# An antibody Fv against a Kribbella STAS domain

The target is a STAS domain-containing protein from Kribbella. Its site combines helical residues, around Pro43 to Glu51 and Trp71 to Leu75, with loop residues including Asp9, Gly10, Glu42 and Ile79.

Target sequence: MVRVAGQVDGVTASAFETELKRVITTKLPKLVVDLRRVTVMEPAGIDVLAEAHNLAVKHGGWVRTSGAAKWLVDLIRSIGPDHYPTLAEALPAYRRAI

Starting antibody Fv: VH: EVQLVESGGGLVQPGGSLRLSCAASEFTSSLSVFSWVRQAPGKGLEWVSVIYNDGSTYYADSVKGRFTISRDNSKNTLYLQMNSLRAEDTGVYYCARAAYKIFYYWGQGTLVTVSS VL: DIQMTQSPSSLSASVGDRVTITCQASQDIDTSLNWYQQKPGKAPKLLIFDATRLLTGVPSRFSASGSGTDFTFTISSLQPEDIATYYCHQVKGLPLTFGQGTRLEIK

The predicted pose of the binder on its target:
Amino acid sequence: MVRVAGQVDGVTASAFETELKRVITTKLPKLVVDLRRVTVMEPAGIDVLAEAHNLAVKHGGWVRTSGAAKWLVDLIRSIGPDHYPTLAEALPAYRRAI
Amino acid sequence: EVQLVESGGGLVQPGGSLRLSCAASEFTSSLSVFSWVRQAPGKGLEWVSVIYNDGSTYYADSVKGRFTISRDNSKNTLYLQMNSLRAEDTGVYYCARAAYKIFYYWGQGTLVTVSS
Amino acid sequence: DIQMTQSPSSLSASVGDRVTITCQASQDIDTSLNWYQQKPGKAPKLLIFDATRLLTGVPSRFSASGSGTDFTFTISSLQPEDIATYYCHQVKGLPLTFGQGTRLEIK
């Protein structure tokens, strides 16, 4: 799991990309990105999420996102990663009652 | 950081062909969306073509049937094959990588001149 | 096809002036519109996306508004470095059309 806070913009996107690629390539390629505290997501950050998902899929895994603000959800879903309202719902062991 | 570098422009006669290339520094994914945009001398930007992550391609009416966009992920390279060139195809050709539907990363452009 | 009509085609203004550029879409494009700045001999640079969202690092004197068919781009206090051509670009549907551009000069 990776938590993101504040702004993902042209300045910070490189660090965001480096961390996601590191986790995917050195750990299990199944990653939840927690976006609950993201206040700004610019095109560079959207691109990083798309590339990270593709890299994970190439290694037999996935990238999922959780907690994104409403304005961001449809953008995320259009680029590949599934989105879940909460971190708990994004984790593989979760099963919603009913 | 993504860097895009176009090449293959030059002088060609009407009816001729050129192949443009766009080399990407970090071209690691088949999910990337790429586009060509052109600009005639002293004129505005004109969208030319897009290739989506699923390999589907689309073209402006002005170039449909004459231009072909393609990509080679093993070489991190985007191509534009331009056939049956006309004087109105003269301009600077930019490649762009779309973040979603937003052309955020651009190359510096390569000049194509179609003249007798 | 979605046509983008951008006005004016050129504009001359003094340092400190408020500059306004408009784009009109031939069809409803919601907020699927971006604004670019292009300096001579350079590639276009994104300033504003999703009609109103200013990229980090772009000066706060730049702003934009609108949705649907009518869009406005504003420089609240023109600076010498703002000399460029400005384009709107719709991304609602293919073909992904640009406005004709507005060439901005300092008088």

Numbering runs sequentially along each chain. All structures and binding outcomes here are model predictions, not experimental findings. Each candidate is made from, and compared with, the current lead, which at first is the starting Fv.

## CDR-H3 and the surface around Pro43

Problem: True or false: with heavy R97K and light L55E, the Fv is predicted to bind less well than the current lead.

Solution: True, and the candidate is dropped. Heavy Arg97 forms salt bridges with target Asp47 and Glu51, while light Leu55 rests against target Glu42. The candidate has no reliable pose. Lysine's shorter reach or repulsion between the two glutamates could be responsible.

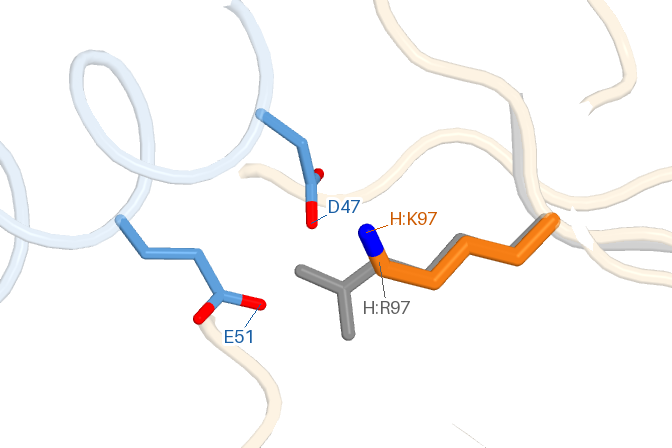
Heavy R97K is overlaid near target Asp47 and Glu51, with old side chains gray, new ones orange and target residues blue throughout the close-ups. In every panel, a dashed line is a polar contact in that particular model; a bond that most other predictions lack is treated as absent in the text.

Problem: What's the predicted binding verdict on heavy I102T/Y105W?

Solution: Favorable, and this becomes the current lead. Thr102 keeps isoleucine's contact with target Pro43, and the larger Trp105 settles against target Ala44, which tyrosine only grazed. The pose shifts, bringing heavy Tyr100 against target Pro43, Ile46 and Ile79. Heavy Arg97 loses both salt bridges and heavy Leu31 leaves target Asn54, so the added nonpolar packing seems to outweigh those losses.

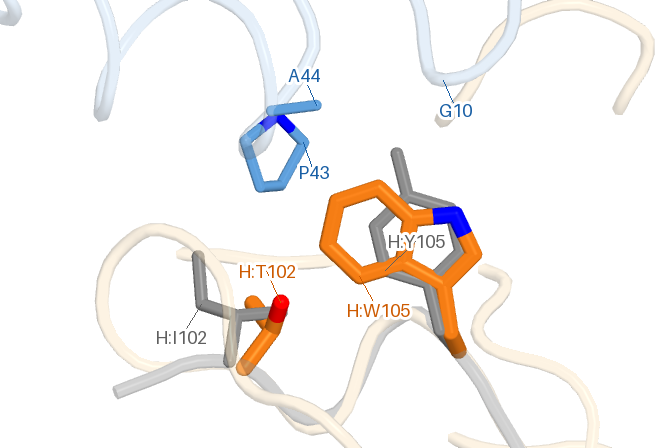
Heavy I102T/Y105W is overlaid beside target Gly10, Pro43 and Ala44.

Problem: Are heavy T102A/Y104R and light D50S expected to strengthen or weaken the complex?

Solution: They weaken it greatly in the model, leaving no dependable pose. In the current lead, heavy Tyr104 lies across target Gly10, Glu42, Pro43 and Ala44, hydrogen-bonding to Glu42 and the Gly10 backbone. Flexible arginine probably cannot replace that flat ring. Heavy Ala102 also offers target Pro43 less surface, while light Asp50 has little contact to lose.

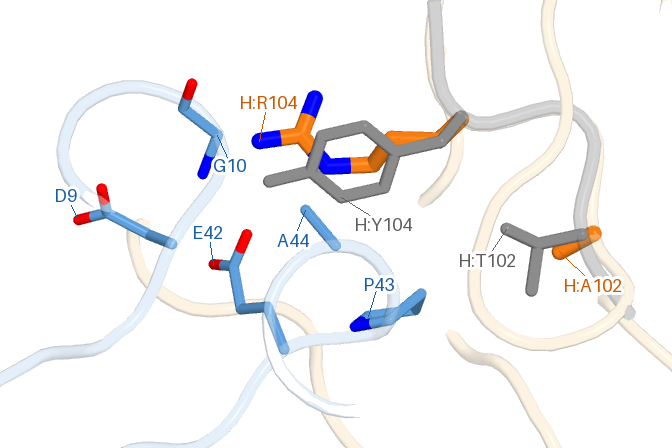
Heavy T102A/Y104R is overlaid near target Gly10, Glu42, Pro43 and Ala44.

## The light-chain face and the heavy loops beside it

Problem: In the model, do heavy S29R and light F49L help or hurt?

Solution: They hurt badly, and no convincing pose emerges. Heavy Ser29 hydrogen-bonds to target Lys21, so arginine might bring like charges together. Light Phe49, a framework residue, covers target Pro43 and Ile46, and leucine may be too small to do the same.

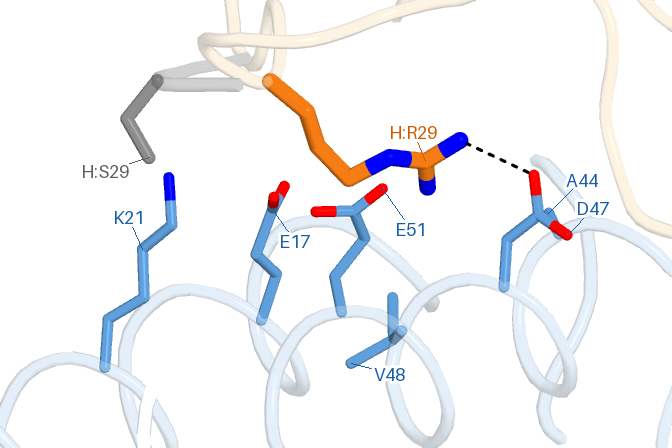
Heavy S29R is shown with target Glu17, Lys21, Asp47 and Glu51.

Problem: True or false: heavy A98E/Y100V with light F49Y/L55Y lowers predicted binding.

Solution: True, by a wide margin, and the pose is uncertain. Heavy Tyr100 reaches target Pro43, Ile46, Leu75 and Ile79 and hydrogen-bonds to Ser78, a span valine is unlikely to match. Heavy Glu98 would sit near acidic target Asp47, and the light-chain tyrosines add bulk near target Glu42 and Pro43. Any of these could contribute.

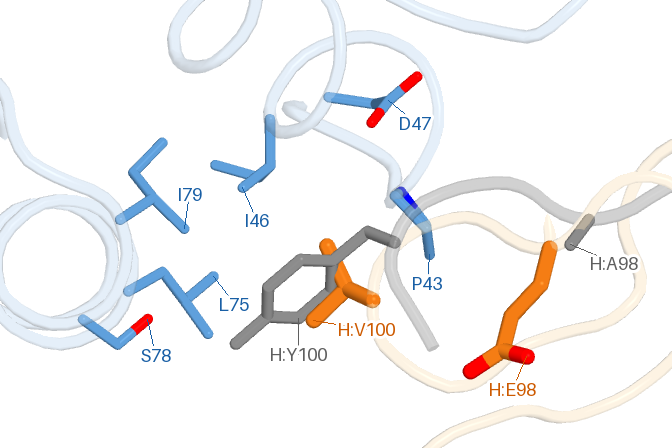
Heavy A98E/Y100V is shown with target Pro43, Ile46, Asp47, Leu75, Ser78 and Ile79.

Problem: What's the computed verdict on heavy E26D/S30R/A99L with light L55A?

Solution: Strongly unfavorable, with no trustworthy pose. Heavy Glu26 and Ser30 only brush the target. Heavy Ala99 sits directly against target Pro43, where leucine may not fit, and light Ala55 offers target Glu42 less surface than leucine does.

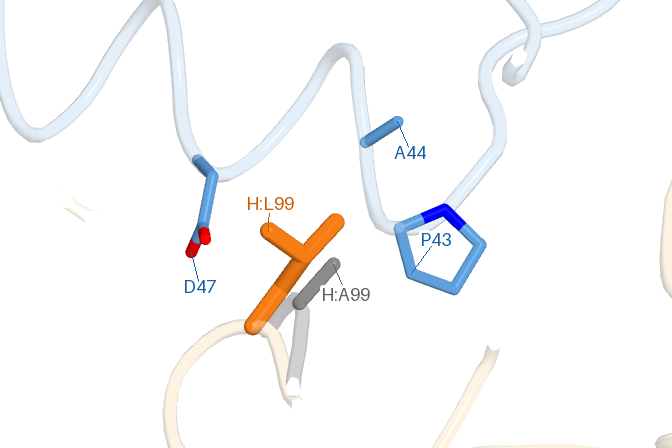
Heavy A99L is overlaid beside target Pro43, Ala44 and Asp47.

Problem: Does light F49L/T56Y strengthen or weaken the modelled complex?

Solution: It weakens it sharply, and the Fv cannot be placed with confidence. Thr56 hydrogen-bonds to target Glu42 through both backbone and side chain, and tyrosine would move the hydroxyl much farther out. F49L again removes the ring over target Pro43 and Ile46, making it a suspect, though it is never tested alone.

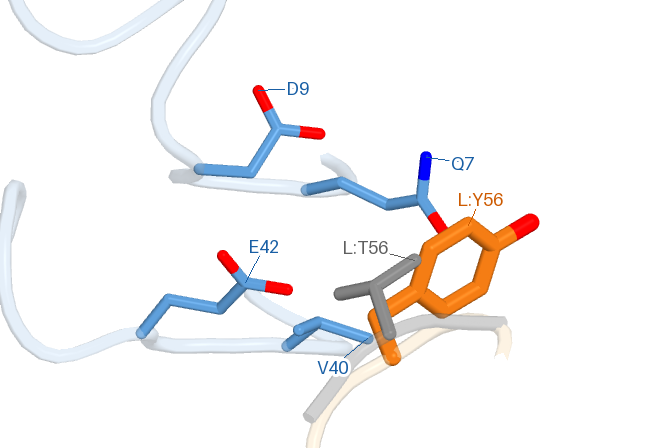
Light T56Y is overlaid near target Gln7, Asp9, Val40 and Glu42.

Problem: Is light D50E/R53Y predicted to help or hurt?

Solution: It helps, and both replacements enter the current lead. The longer Glu50 packs against target Leu75, which aspartate scarcely reached. Tyr53 keeps arginine's Leu75 contact and its hydrogen bond to the target Trp71 backbone, and adds packing on Trp71, a patch that plausibly suits an aromatic ring. Light Phe49 gains Leu75 as heavy Tyr100 gives it up, and light Thr56 reaches target Gln7.

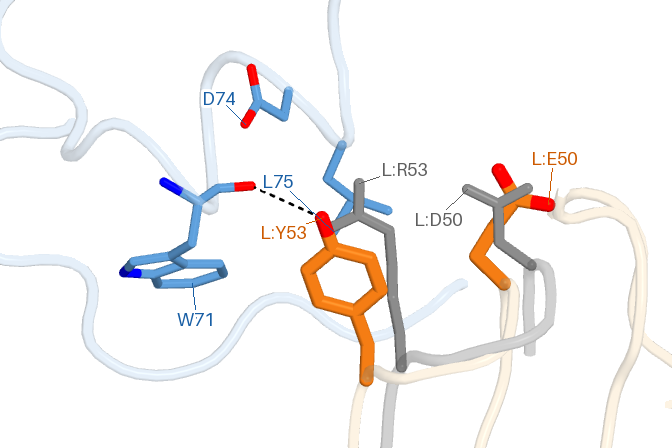
Light D50E/R53Y is shown with target Trp71, Asp74 and Leu75.

## The helix from Pro43 to Glu51 and its flanking loops

Problem: True or false: heavy S29N/S30A/A99G is expected to bind less well than the current lead.

Solution: True, so it is set aside. Asn29 gains a hydrogen bond to target Glu51, but Ala30 loses the two that serine made there. Gly99, lacking alanine's methyl group, only skims target Pro43, and light Thr56 slips off target Gln7. The new bond apparently does not cover these losses.

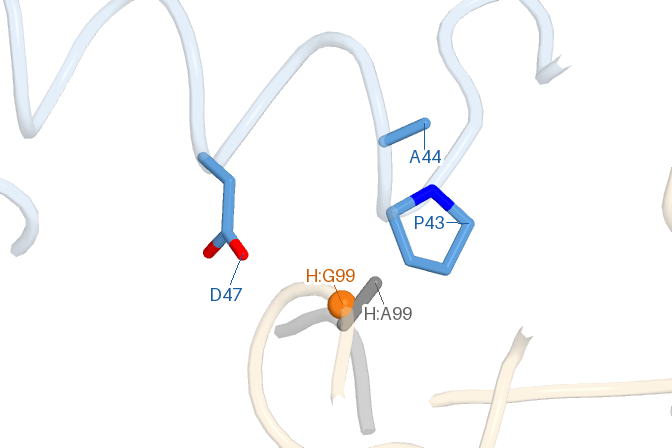
Heavy A99G is shown with target Pro43, Ala44 and Asp47.

Problem: What's the modelled verdict on heavy Y104T with light T56R?

Solution: Unfavorable, with much weaker predicted binding. Light Arg56 gains a salt bridge to target Asp9 and keeps the backbone bond to target Glu42, though not threonine's side-chain bond. Heavy Thr104 merely grazes target Pro43, giving up tyrosine's broad packing and hydrogen bonds. That loss probably matters more than the new charge pair.

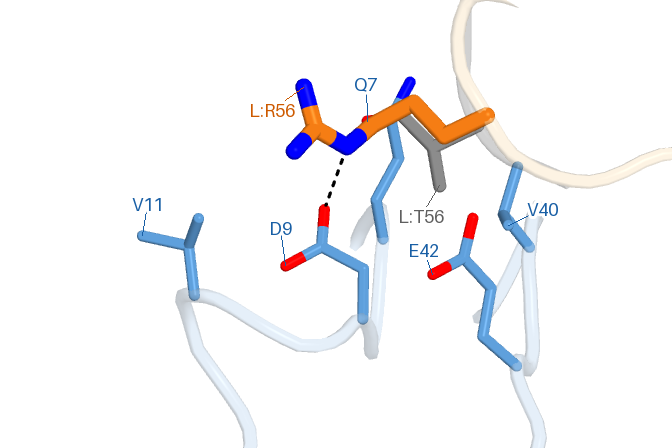
Light T56R is shown with target Gln7, Asp9, Val40 and Glu42.

Problem: Should heavy Y104H with light Y53P strengthen or weaken the predicted complex?

Solution: It comes out far weaker, without a reliable pose. Histidine keeps a ring at heavy 104 but may be too short for tyrosine's bonds to target Gly10 and Glu42. Proline removes the light-chain ring against target Trp71 and Leu75 and could distort CDR-L2.

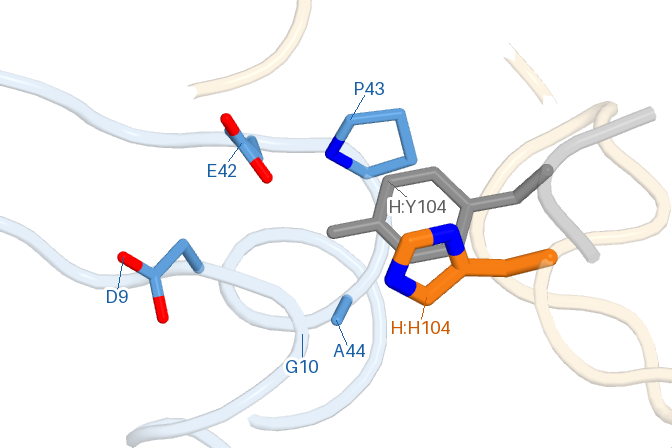
Heavy Y104H is shown with target Gly10, Glu42, Pro43 and Ala44.

Problem: Do heavy L31T/F103L and light V91I/L96T help or hurt computed binding?

Solution: They help, and all four pass into the current lead. Heavy Thr31 touches target Glu51 as leucine did, and its hydroxyl may suit that acidic neighbor better. The other three positions have no lasting target contact before or after, so the contacts do not explain the gain.

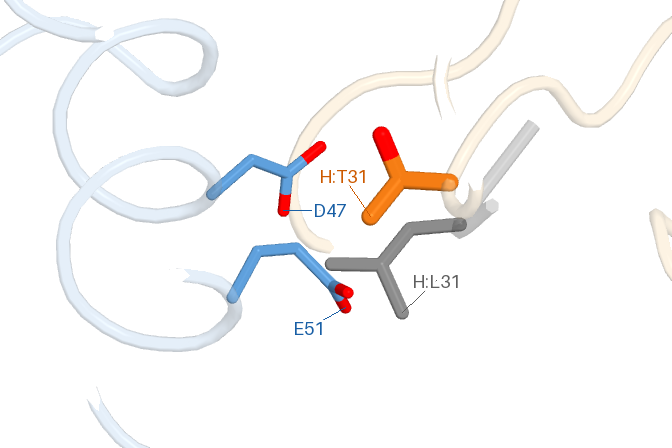
Heavy L31T is shown with target Asp47 and Glu51.

Problem: True or false: heavy A99V/T102V reduces predicted binding.

Solution: True, and steeply. Val102 still meets target Pro43, Val99 extends from Pro43 to Ala44 and Asp47, and heavy Trp105 gains target Gly10. However, heavy Tyr104 loses its packing on target Glu42 and Ala44, and light Thr56 leaves target Gln7. Extra bulk at 99 may displace more useful contacts, although the lost hydroxyl at 102 could also matter.

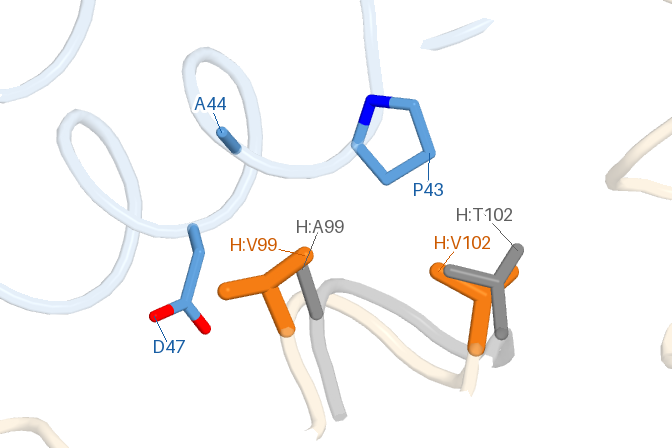
Heavy A99V/T102V is shown with target Pro43, Ala44 and Asp47.

Problem: What's the predicted verdict on heavy S30Y/W105N with light E50I?

Solution: Heavily unfavorable. Heavy Tyr30 gains packing on target Lys21, Glu51 and Leu55, heavy Tyr100 bonds to target Ser78, and light Ile50 keeps target Leu75. But heavy Asn105 loses tryptophan's hold on target Ala44. Heavy Tyr104, light Phe49 and light Thr56 also shed packing on target Glu42, Leu75 and Gln7, respectively. Gains at the rim seem not to repay losses nearer the center.

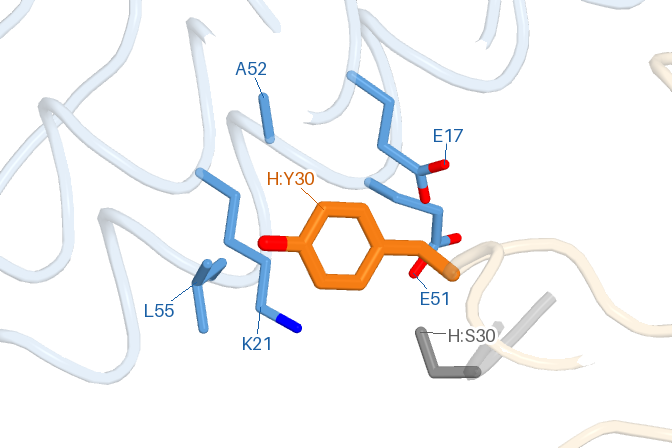
Heavy S30Y is shown with target Lys21, Glu51 and Leu55.

## CDR-L2 beside Asp9 and Glu42

Problem: Does light L54S/L55T/P95L strengthen or weaken the computed complex?

Solution: It strengthens it, and the candidate becomes the current lead. Like the leucines they replace, Ser54 brushes target Val40 and Thr55 rests on target Glu42, while position 95 stays off the target. Light Leu46 gains target Pro43, and light Thr56 gains a hydrogen bond to target Asp9. Smaller polar side chains may let the loop settle better against this acidic edge.

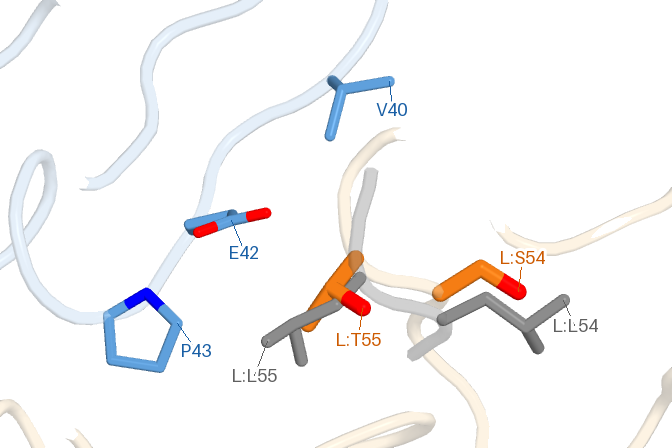
Light L54S/L55T is shown with target Val40, Glu42 and Pro43.

Problem: Are heavy Y100N and light T56L expected to help or hurt?

Solution: They hurt considerably in the model. Heavy Asn100 keeps target Pro43, Ile46 and the backbone bond to Asp47, but no longer reaches Ile79. Light Leu56 adds packing on target Val40 yet lacks the hydroxyl that bonded to Asp9 and Glu42. Light Phe49 also loses target Ile46. Both nonpolar reach and polar pairing suffer, which likely explains the drop.

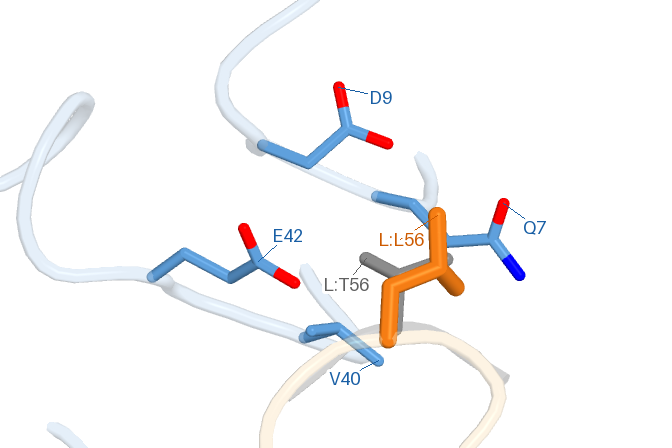
Light T56L is shown with target Gln7, Asp9, Val40 and Glu42.

## The whole interface

The best design carries heavy L31T/I102T/F103L/Y105W and light D50E/R53Y/L54S/L55T/V91I/P95L/L96T. Its predicted binding is far better than that of the starting Fv, and its modelled interface is moderately confident.

Final sequence: VH: EVQLVESGGGLVQPGGSLRLSCAASEFTSSTSVFSWVRQAPGKGLEWVSVIYNDGSTYYADSVKGRFTISRDNSKNTLYLQMNSLRAEDTGVYYCARAAYKTLYWWGQGTLVTVSS VL: DIQMTQSPSSLSASVGDRVTITCQASQDIDTSLNWYQQKPGKAPKLLIFEATYSTTGVPSRFSASGSGTDFTFTISSLQPEDIATYYCHQIKGLLTTFGQGTRLEIK

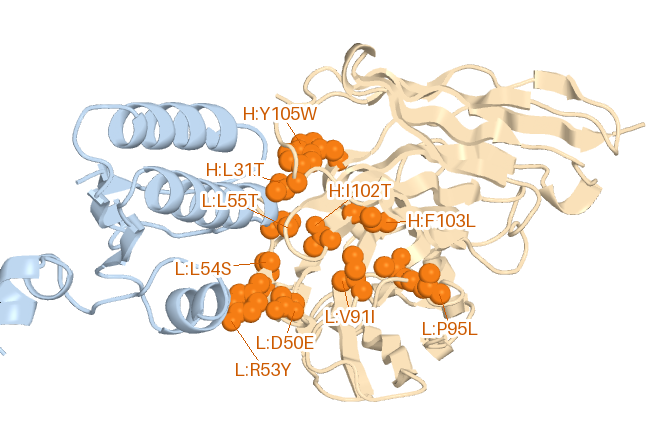
The final complex shows the target in pale blue, the binder in pale orange and side chains that differ from the start as orange spheres.

Every candidate combines replacements, so preferences at single positions are inferences. The predictions favor surrounding target Pro43 with aromatic rings: heavy Tyr100 reaching Ile46 and Ile79, heavy Tyr104 bonding to Gly10 and Glu42, and light Phe49 spanning to Leu75. Heavy Trp105 covers neighboring Ala44, and compact heavy Ala99 and Thr102 fit between the rings. Light Glu50 and Tyr53 supply the reach and flat surface for the target's Leu75 and Trp71 patch.

At the acidic edges, the predictions favor small hydroxyl-bearing residues: light Thr56 bonding to target Asp9 and Glu42, light Thr55 beside it, and heavy Thr31, which bonds to target Glu51 in the final model. They argue against replacing the central rings, making heavy 99 larger or smaller than alanine, removing the hydroxyl at light 56, or trading central packing for a salt bridge or extra contact at the rim.